# Fitting a minibinder to a snail lectin-like protein

The binder covers a surface where one helix of the target lies beside several loops, mixing aromatic and aliphatic side chains with polar and charged ones. The target is hepatic lectin-like isoform X2 from Pomacea canaliculata, possibly a single domain of it. The binder has 84 residues in three helices. Every structure and binding effect here comes from computation rather than experiment.

Target: MRSAFRLTVTLATVMMFMLMFEQDVDARCDYTWESFGRHCYKYFEKTVTHLAAQTTCKHQRSYLVEISSEEENSYIRDFLQKKGVESVHMGITDIHYEGHWAYITTWTRVKYTHWYPGEPNNLGEEDCAVIEKNGHWNDISCISNYPFICEK

Starting binder: MKSKFDKALKDLMKKLRNIHEEAFTSDDLEGLEKRLSKIFKDIMKEYKKYKDTLNEEEKKRMFKVFYLHYSAADVIETKMEALQ

Structure prediction before any mutation:
Amino acid sequence: MRSAFRLTVTLATVMMFMLMFEQDVDARCDYTWESFGRHCYKYFEKTVTHLAAQTTCKHQRSYLVEISSEEENSYIRDFLQKKGVESVHMGITDIHYEGHWAYITTWTRVKYTHWYPGEPNNLGEEDCAVIEKNGHWNDISCISNYPFICEK
Amino acid sequence: MKSKFDKALKDLMKKLRNIHEEAFTSDDLEGLEKRLSKIFKDIMKEYKKYKDTLNEEEKKRMFKVFYLHYSAADVIETKMEALQ
Repeated sequence: MRSAFRLTVTLATVMMFMLMFEQDVDARCDYTWESFGRHCYKYFEKTVTHLAAQTTCKHQRSYLVEISSEEENSYIRDFLQKKGVESVHMGITDIHYEGHWAYITTWTRVKYTHWYPGEPNNLGEEDCAVIEKNGHWNDISCISNYPFICEK
Repeated sequence: MKSKFDKALKDLMKKLRNIHEEAFTSDDLEGLEKRLSKIFKDIMKEYKKYKDTLNEEEKKRMFKVFYLHYSAADVIETKMEALQ
């Protein structure tokens, strides 16, 4: 008991120093998360609605992947191709104002896009989006079931 | 048919969009949370009344109402946590 307690306290102290002084400066991804750029990504193969995907990512202290550059888009595209995954939910929506796509974390306007030609068409109730294996985006119903990627 | 249901959902969506927009600038987050809680009761009233008779288009509209509620709640909660 005492030996295990002293080892536990010593390990916690070392981890506290590493978290406070080194890990805050040199952040790294959690065990099951993949690193790209300054972010960490985790794939979830369970197919769910957009809202369920959002909730799952929030429980992971993360958010649905928000693609804001060509470099990030290519990374996600290559990931989908390597895994044989057809599409994943993205962290954007125009559910509040049709045709006005916003990031669900900040509700600011999406600037970088990679839609299929002719998409989004601003018709119907397709207020959510997926990125497909070829790297292009498609608008979809928010209740459609897709796997997803969390980002943090 | 369900013309009263469709009108009720439209009114609920408008209220939810307003709260979401107010949440970015308001300093009365508790007041917004109380309004959102009252709206959730109205959402559940419509859901319970019609849930066994919804067609696919009505299901999509009902989910849109729940989505709008979640997004408003999330903005409010995020701001409240940031103030702590």

On the target, the helix presents H50, L51, Q54 and K58, while the loops supply I95, H96, Y97, W107, E125, D127, C142 and I143. Binder helix 1 lies against the target's H96, Y97 and W107, and helix 3 crosses most of the site. Each step mutates the current lead, initially the starting binder.

## 1. H20F + E21D + F63D

In helix 1, H20 packs against target H96 and W107, and E21 hydrogen-bonds to target Y97. In helix 3, F63 rests on target I143.

The mutant complex is likely tighter than the starting one, and this binder becomes the current lead. All three positions keep their partners, while binder Y67 gains target T93 and binder V75 gains target W107. Phenylalanine may suit the target's rings better than the more polar histidine, but the credit cannot be divided.

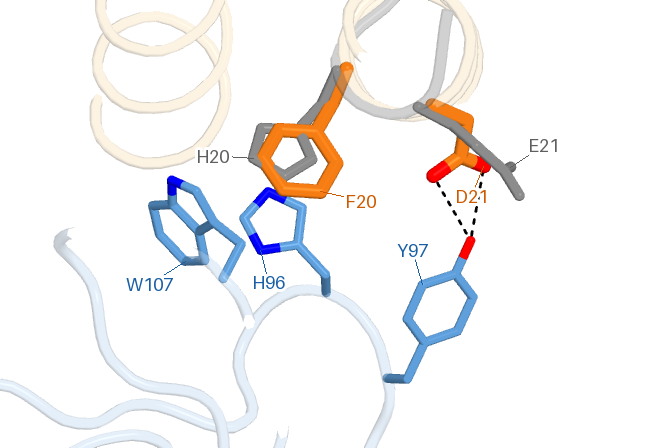
H20F and E21D beside target H96, Y97 and W107, with old side chains gray, new ones orange and target residues blue. In every panel, a dashed line is a polar contact in that particular model; a bond that most other predictions lack is treated as absent in the text.

## 2. F40T + Y67T

F40, in helix 2, has no lasting target contact. Y67, in helix 3, hydrogen-bonds to target H50 and Q54 and packs against H50, L51, T93 and I95.

This variant's predicted binding greatly underperforms the current lead. T67 reaches only target I95, and binder S71 loses its hydrogen bond to target H96. Threonine probably leaves the ring's space unfilled, though F40T could also disturb the fold.

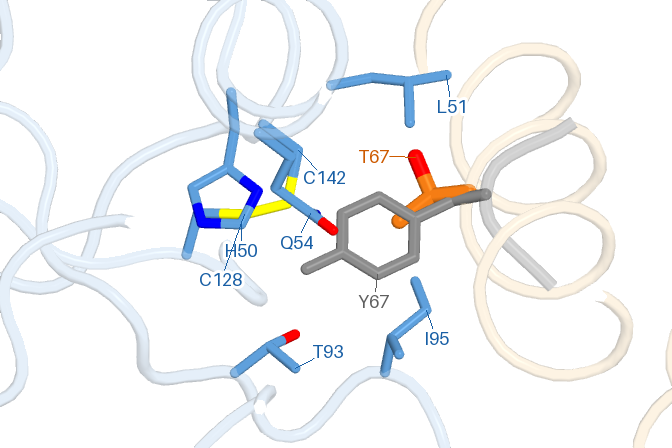
Y67T among target H50, L51, Q54, T93 and I95.

## 3. D63E + S71A

In helix 3, D63 touches target I143, while S71 hydrogen-bonds to target H96 and packs against W107.

With these mutations, the binder is predicted to bind less tightly. Both positions keep their packing, but alanine cannot make the hydrogen bond. Binder Y67 trades target T93 for C142, and binder V75 loses target W107. The missing hydroxyl or the longer acid could be responsible.

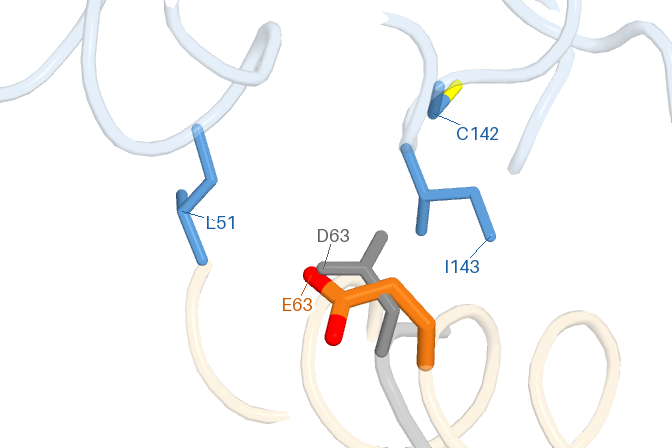
D63E near target L51, C142 and I143.

## 4. F20D + Y67W

F20 lies against target H96 and W107, and Y67 sits among target H50, L51, Q54, T93 and I95.

Relative to the current lead, this pair is predicted to bind far worse. No reliable bound arrangement emerges, so there are no contacts to interpret. Plausibly, aspartate is costly to bury against the target's rings, or tryptophan is too bulky at 67.

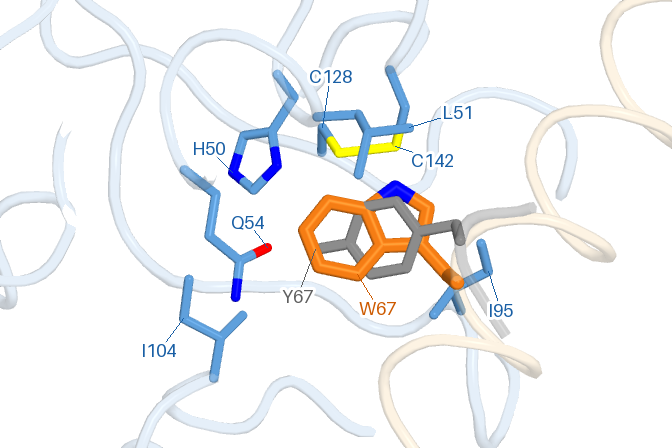
Y67W near target H50, L51, Q54 and I95.

## 5. F20N + Y67H

The same binder rings change: F20, on target H96 and W107, and Y67, which hydrogen-bonds to target H50 and Q54.

The resulting complex is likely much looser than with the current lead. Again the binder cannot be placed with confidence. Both replacements are smaller and more polar, which may sacrifice packing at two places at once.

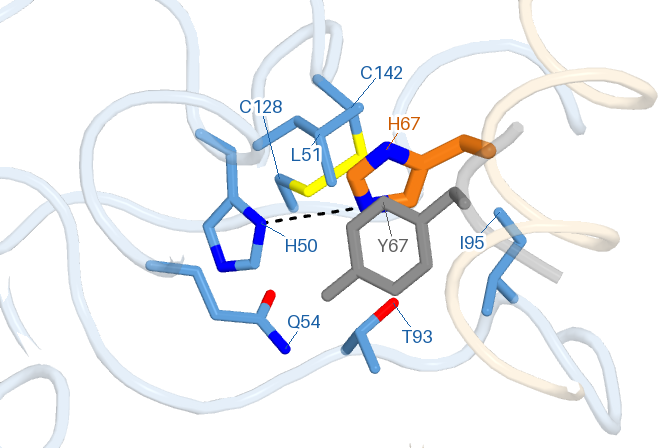
Y67H near target H50, Q54, T93 and I95.

## 6. E30D + L68M + Y70F

E30, in helix 2, makes no steady target contact. In helix 3, L68 packs against target H96 and Y70 against target L51.

This variant's computed binding parallels the current lead, which stays unchanged. M68 keeps target H96, and F70 touches target Q54 as well as L51. These conservative swaps seem to preserve the packing, and the hydroxyl at 70 looks dispensable here.

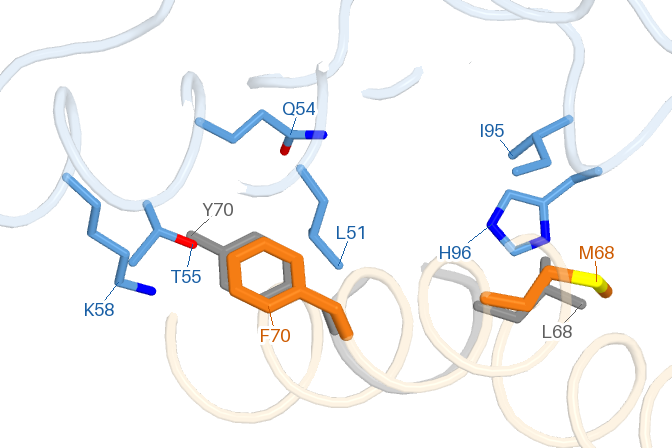
Y70F and L68M near target L51, Q54, I95 and H96.

## 7. Y67H + L68E

Y67 packs between the target's helix and loops, hydrogen-bonding to H50 and Q54. Its binder neighbor L68 touches target H96.

With this pair, the modelled binder holds the target far less tightly. H67 retains both hydrogen bonds, but E68 only grazes target I95 and H96. Binder D21 gains a hydrogen bond to target H96 as S71 loses its own, and binder V75 leaves target W107. A charge at 68 may fit poorly beside target I95. Since H67 can still dock here, F20N probably contributed in step 5.

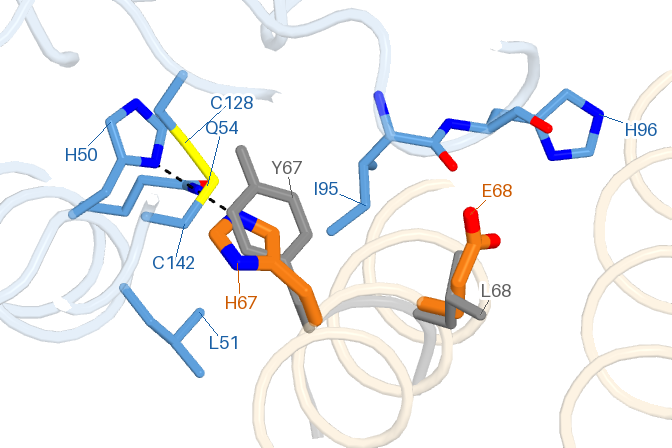
Y67H and L68E near target H50, Q54, I95 and H96.

## 8. F20Y + K64G

F20 contacts target H96 and W107, while K64, in helix 3, lies along target I95.

Relative to the current lead, this variant is expected to bind much worse. Its position on the target is unresolved. Glycine removes lysine's packing and charge and tends to weaken helices, so the added hydroxyl at 20 need not be the cause.

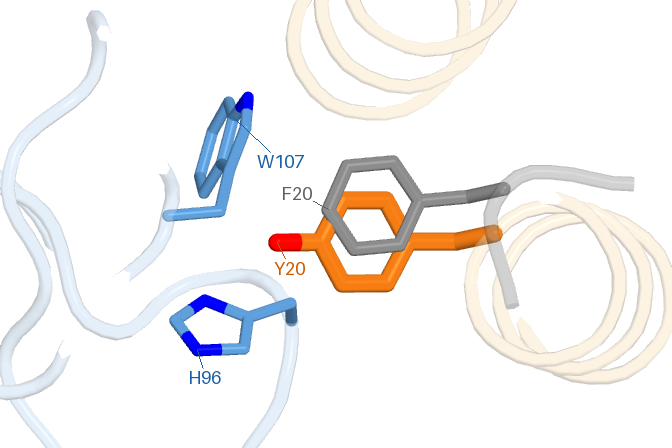
F20Y beside target H96 and W107.

## 9. N18K + F24L + S71Q

In helix 1, N18 has no regular target partner and F24 packs against target W107. S71 also touches that tryptophan and hydrogen-bonds to target H96.

This complex is likely far looser than with the current lead. L24 still meets target W107. Q71 packs on target H96 and W107 and hydrogen-bonds to Q54, which loses its bond to binder Y67. Binder R17 and L68 gain contacts with target I95. Glutamine may crowd the interface, or leucine may cover the tryptophan less well.

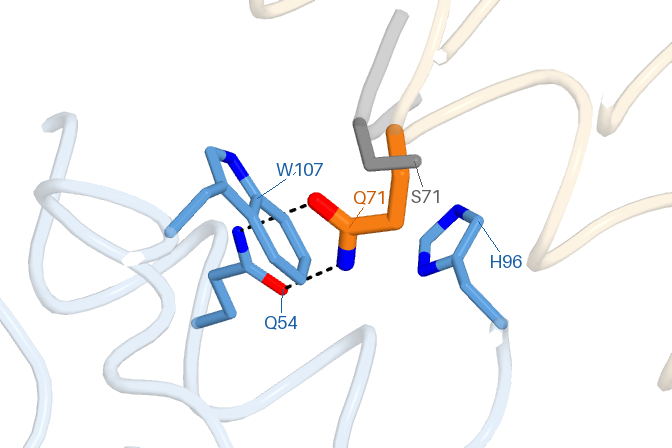
S71Q among target Q54, H96 and W107.

## 10. F20L + E56P

F20 rests on target H96 and W107. E56, early in helix 3, has no persistent target contact.

The variant's predicted binding falls far short of the current lead, with no trustworthy placement on the target. Leucine lacks the flat aromatic face, and proline can distort a helix, so either could matter.

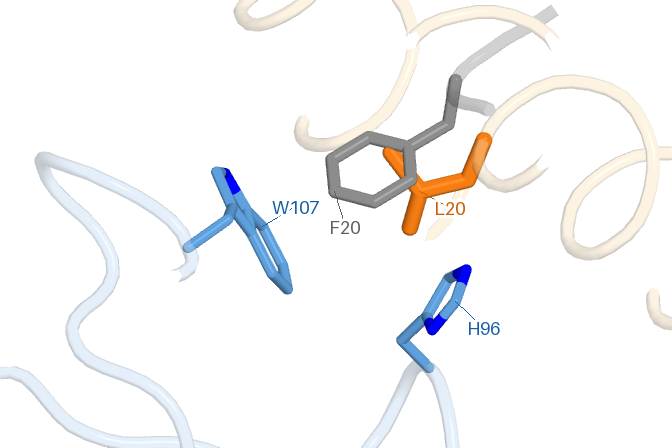
F20L beside target H96 and W107.

## 11. Y67F + L68M

Y67 hydrogen-bonds to target H50 and Q54 and also packs against L51, T93 and I95. L68 touches target H96.

With these mutations, the binder is predicted to bind more tightly and becomes the current lead. F67 packs against target H50, Q54, T93, I95 and C142, and M68 keeps H96. The tyrosine's hydrogen bonds disappear, as do binder S71's bond to target H96 and binder V75's packing on target W107.

A buried hydroxyl must repay the cost of leaving water, so a plain ring may suit this pocket better. L68M was part of a neutral set in step 6, which points toward Y67F without isolating it.

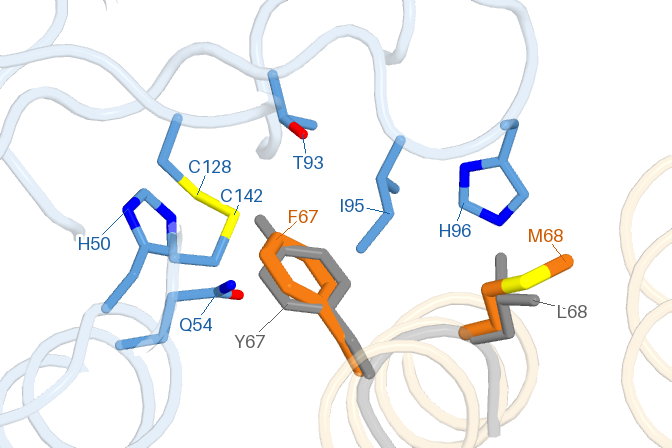
Y67F and L68M among target H50, Q54, I95, H96 and C142.

## 12. L9A + S71H

L9, in helix 1, makes no steady target contact. S71 now only packs against target W107.

Relative to the current lead, this pair is computed to bind worse. H71 touches target I104 and W107. Binder R17 shifts from target Y97 toward I95 and H96, and binder K60 gains target E125, but D21 loses its bond to target Y97 and F67 loses target Q54. Histidine may nudge the binder aside, or L9A may loosen its core.

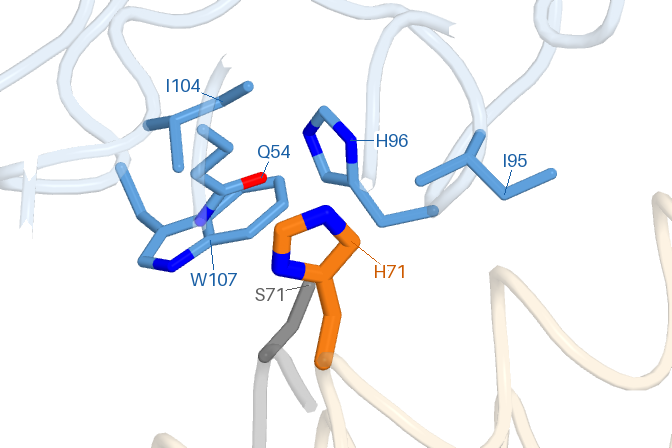
S71H near target H96, I104 and W107.

## 13. K60V + S71H

K60, in helix 3, packs against target I143, and S71 against target W107.

The mutant complex is likely much looser than with the current lead. V60 touches target E125 and I143. H71 hydrogen-bonds to target Q54 and packs on H96 and W107, while binder F67 loses target Q54 and T93. As in steps 9 and 12, a larger residue at 71 accompanies lost contacts at 67, suggesting crowding.

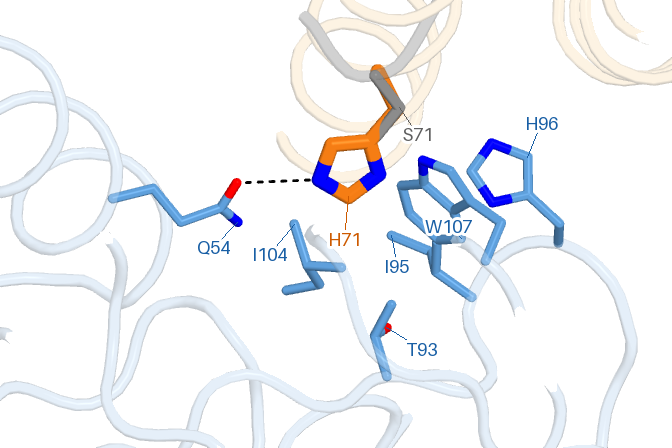
S71H near target Q54, H96 and W107.

## 14. D63F + F67K + D74L

Along helix 3, D63 touches target I143, F67 fills the pocket around target H50 and I95, and D74 forms a salt bridge with target K58.

This variant's modelled binding badly underperforms the current lead, and no dependable complex emerges. The starting binder docked with F63, so likelier causes are the charge introduced at 67 and the acid removed from 74.

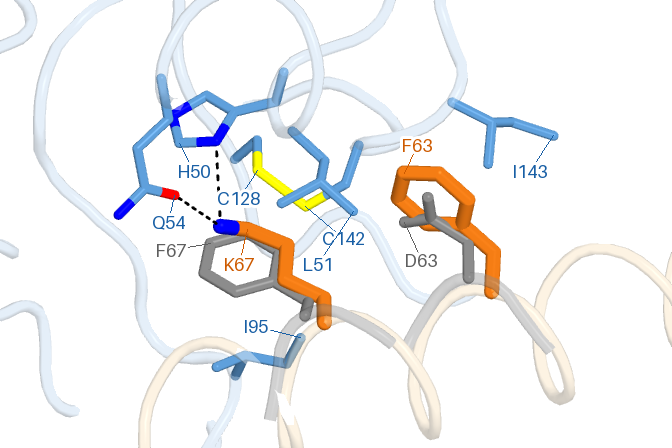
F67K and D63F near target H50, I95, C142 and I143.

## 15. L54M + L83Q

Binder L54 lies in a loop and L83 near the end of helix 3. Neither holds a target contact.

With this pair, the binder is predicted to bind about as tightly, and the current lead stays. Neither new side chain engages the target, which probably explains the tolerance.

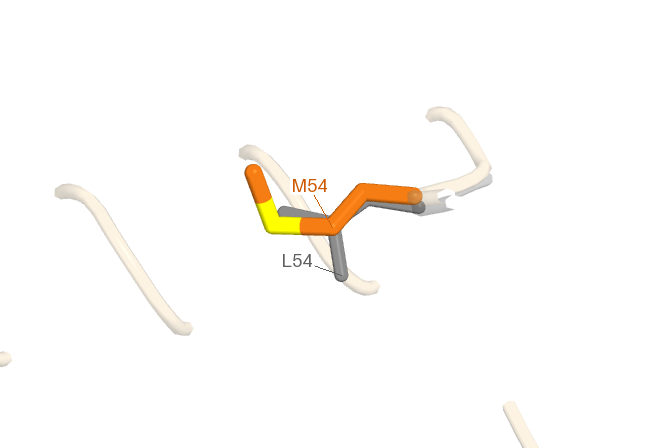
L54M, with no target residue close enough to be drawn.

## 16. F20V + E56L

F20 packs against target H96 and W107, while E56 just brushes target I143.

Relative to the current lead, this variant is expected to bind far worse. V20 touches target H96 and Y97 but misses W107, and L56 has no steady partner. Binder F24 also loses target W107, and F67 loses target Q54. Despite new contacts from binder M68, Y70 and S71, valine seems too short to keep helix 1 seated on the tryptophan.

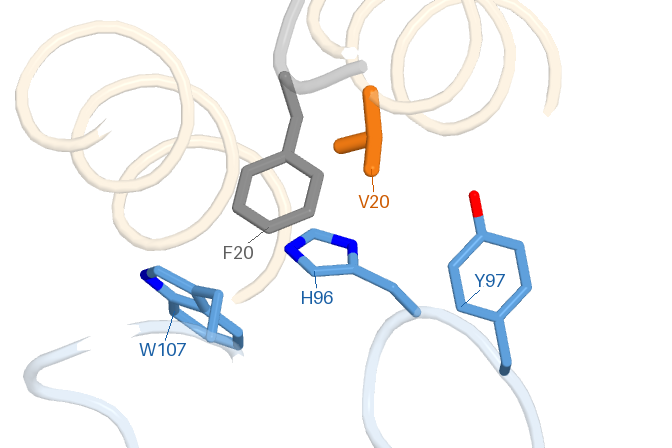
F20V near target H96, Y97 and W107.

## 17. K59V + Y70F + V75A

In helix 3, K59 grazes target I143, Y70 packs against target L51, and V75 grazes target W107.

This complex is likely far looser than with the current lead. V59 and A75 remain marginal, F70 adds target Q54, and binder S71 regains its bond to target H96. The contacts do not explain the drop. Y70F was tolerated in step 6, which casts some suspicion on the other mutations.

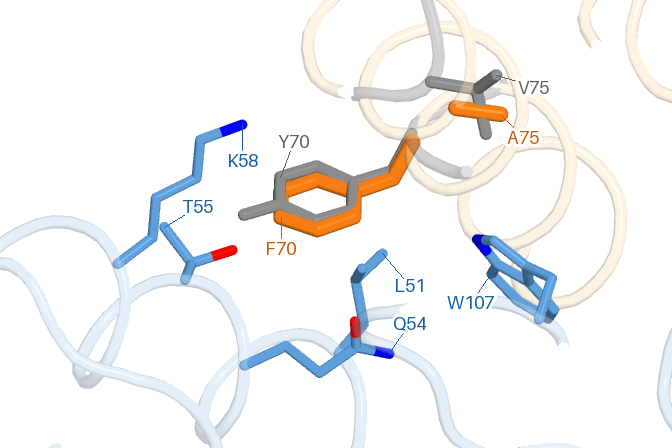
Y70F and V75A near target L51, Q54, K58 and W107.

## 18. E56L + K60V

Early in helix 3, E56 lightly touches target I143 and K60 packs against it.

The variant's predicted binding outperforms the current lead, so both mutations are kept. L56 remains peripheral, while V60 packs against target E125 as well as I143. Nonpolar side chains may suit this edge beside the isoleucine. Each mutation appeared in an earlier unfavorable pair, which strengthens the suspicion that S71H and F20V caused those losses.

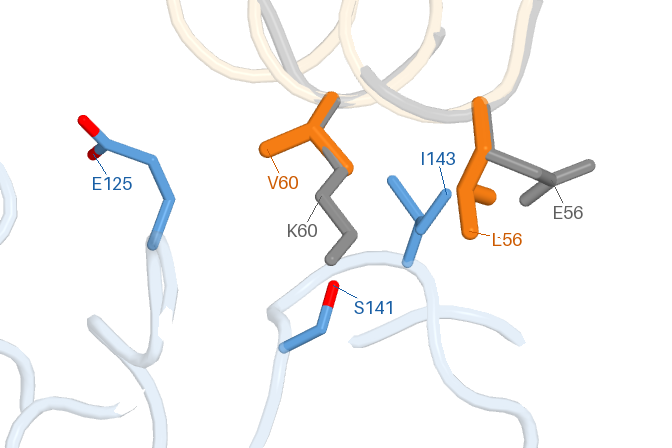
K60V and E56L near target E125, S141 and I143.

## What this target wants from a binder

The best design carries H20F + E21D + E56L + K60V + F63D + Y67F + L68M. It is predicted to bind far better than the start, with a confidently modelled interface.

Final binder: MKSKFDKALKDLMKKLRNIFDEAFTSDDLEGLEKRLSKIFKDIMKEYKKYKDTLNLEEKVRMDKVFFMHYSAADVIETKMEALQ

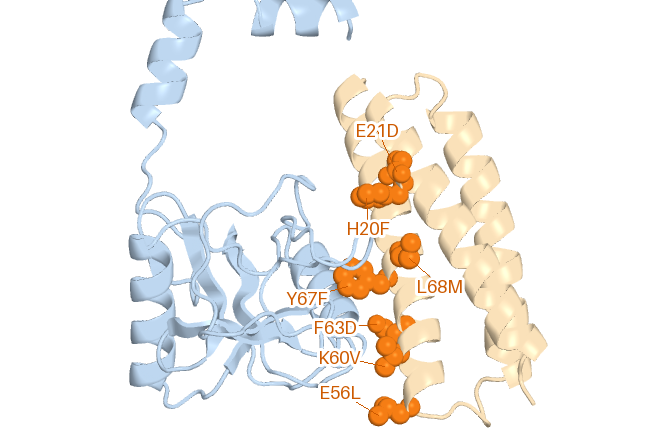
The final complex, with the target pale blue, the binder pale orange and side chains that differ from the start as orange spheres.

The predictions favor phenylalanine at two binder positions: 20, against target H96 and W107, and 67, among target H50, Q54, T93, I95, C128 and C142. Around them, binder F24 covers target W107, M68 meets target H96, and an aromatic ring at 70 lies on target L51 and Q54. Small S71 fits beside target W107, while V60 and D63 flank target I143.

Polar contacts complete the modelled interface. Binder R17 hydrogen-bonds to the backbone of target H96, and D21 to target Y97. Binder K64 pairs with target E125 and D127, and D74 with target K58.

Because the mutations came in groups, the warnings are inferences. The predictions disfavor small or strongly polar replacements at 20 and 67, tryptophan at 67, an acid at 68, glycine at 64 and bulk at 71. Overall, they favor well-fitted nonpolar packing over extra hydrogen bonds at the center of this site.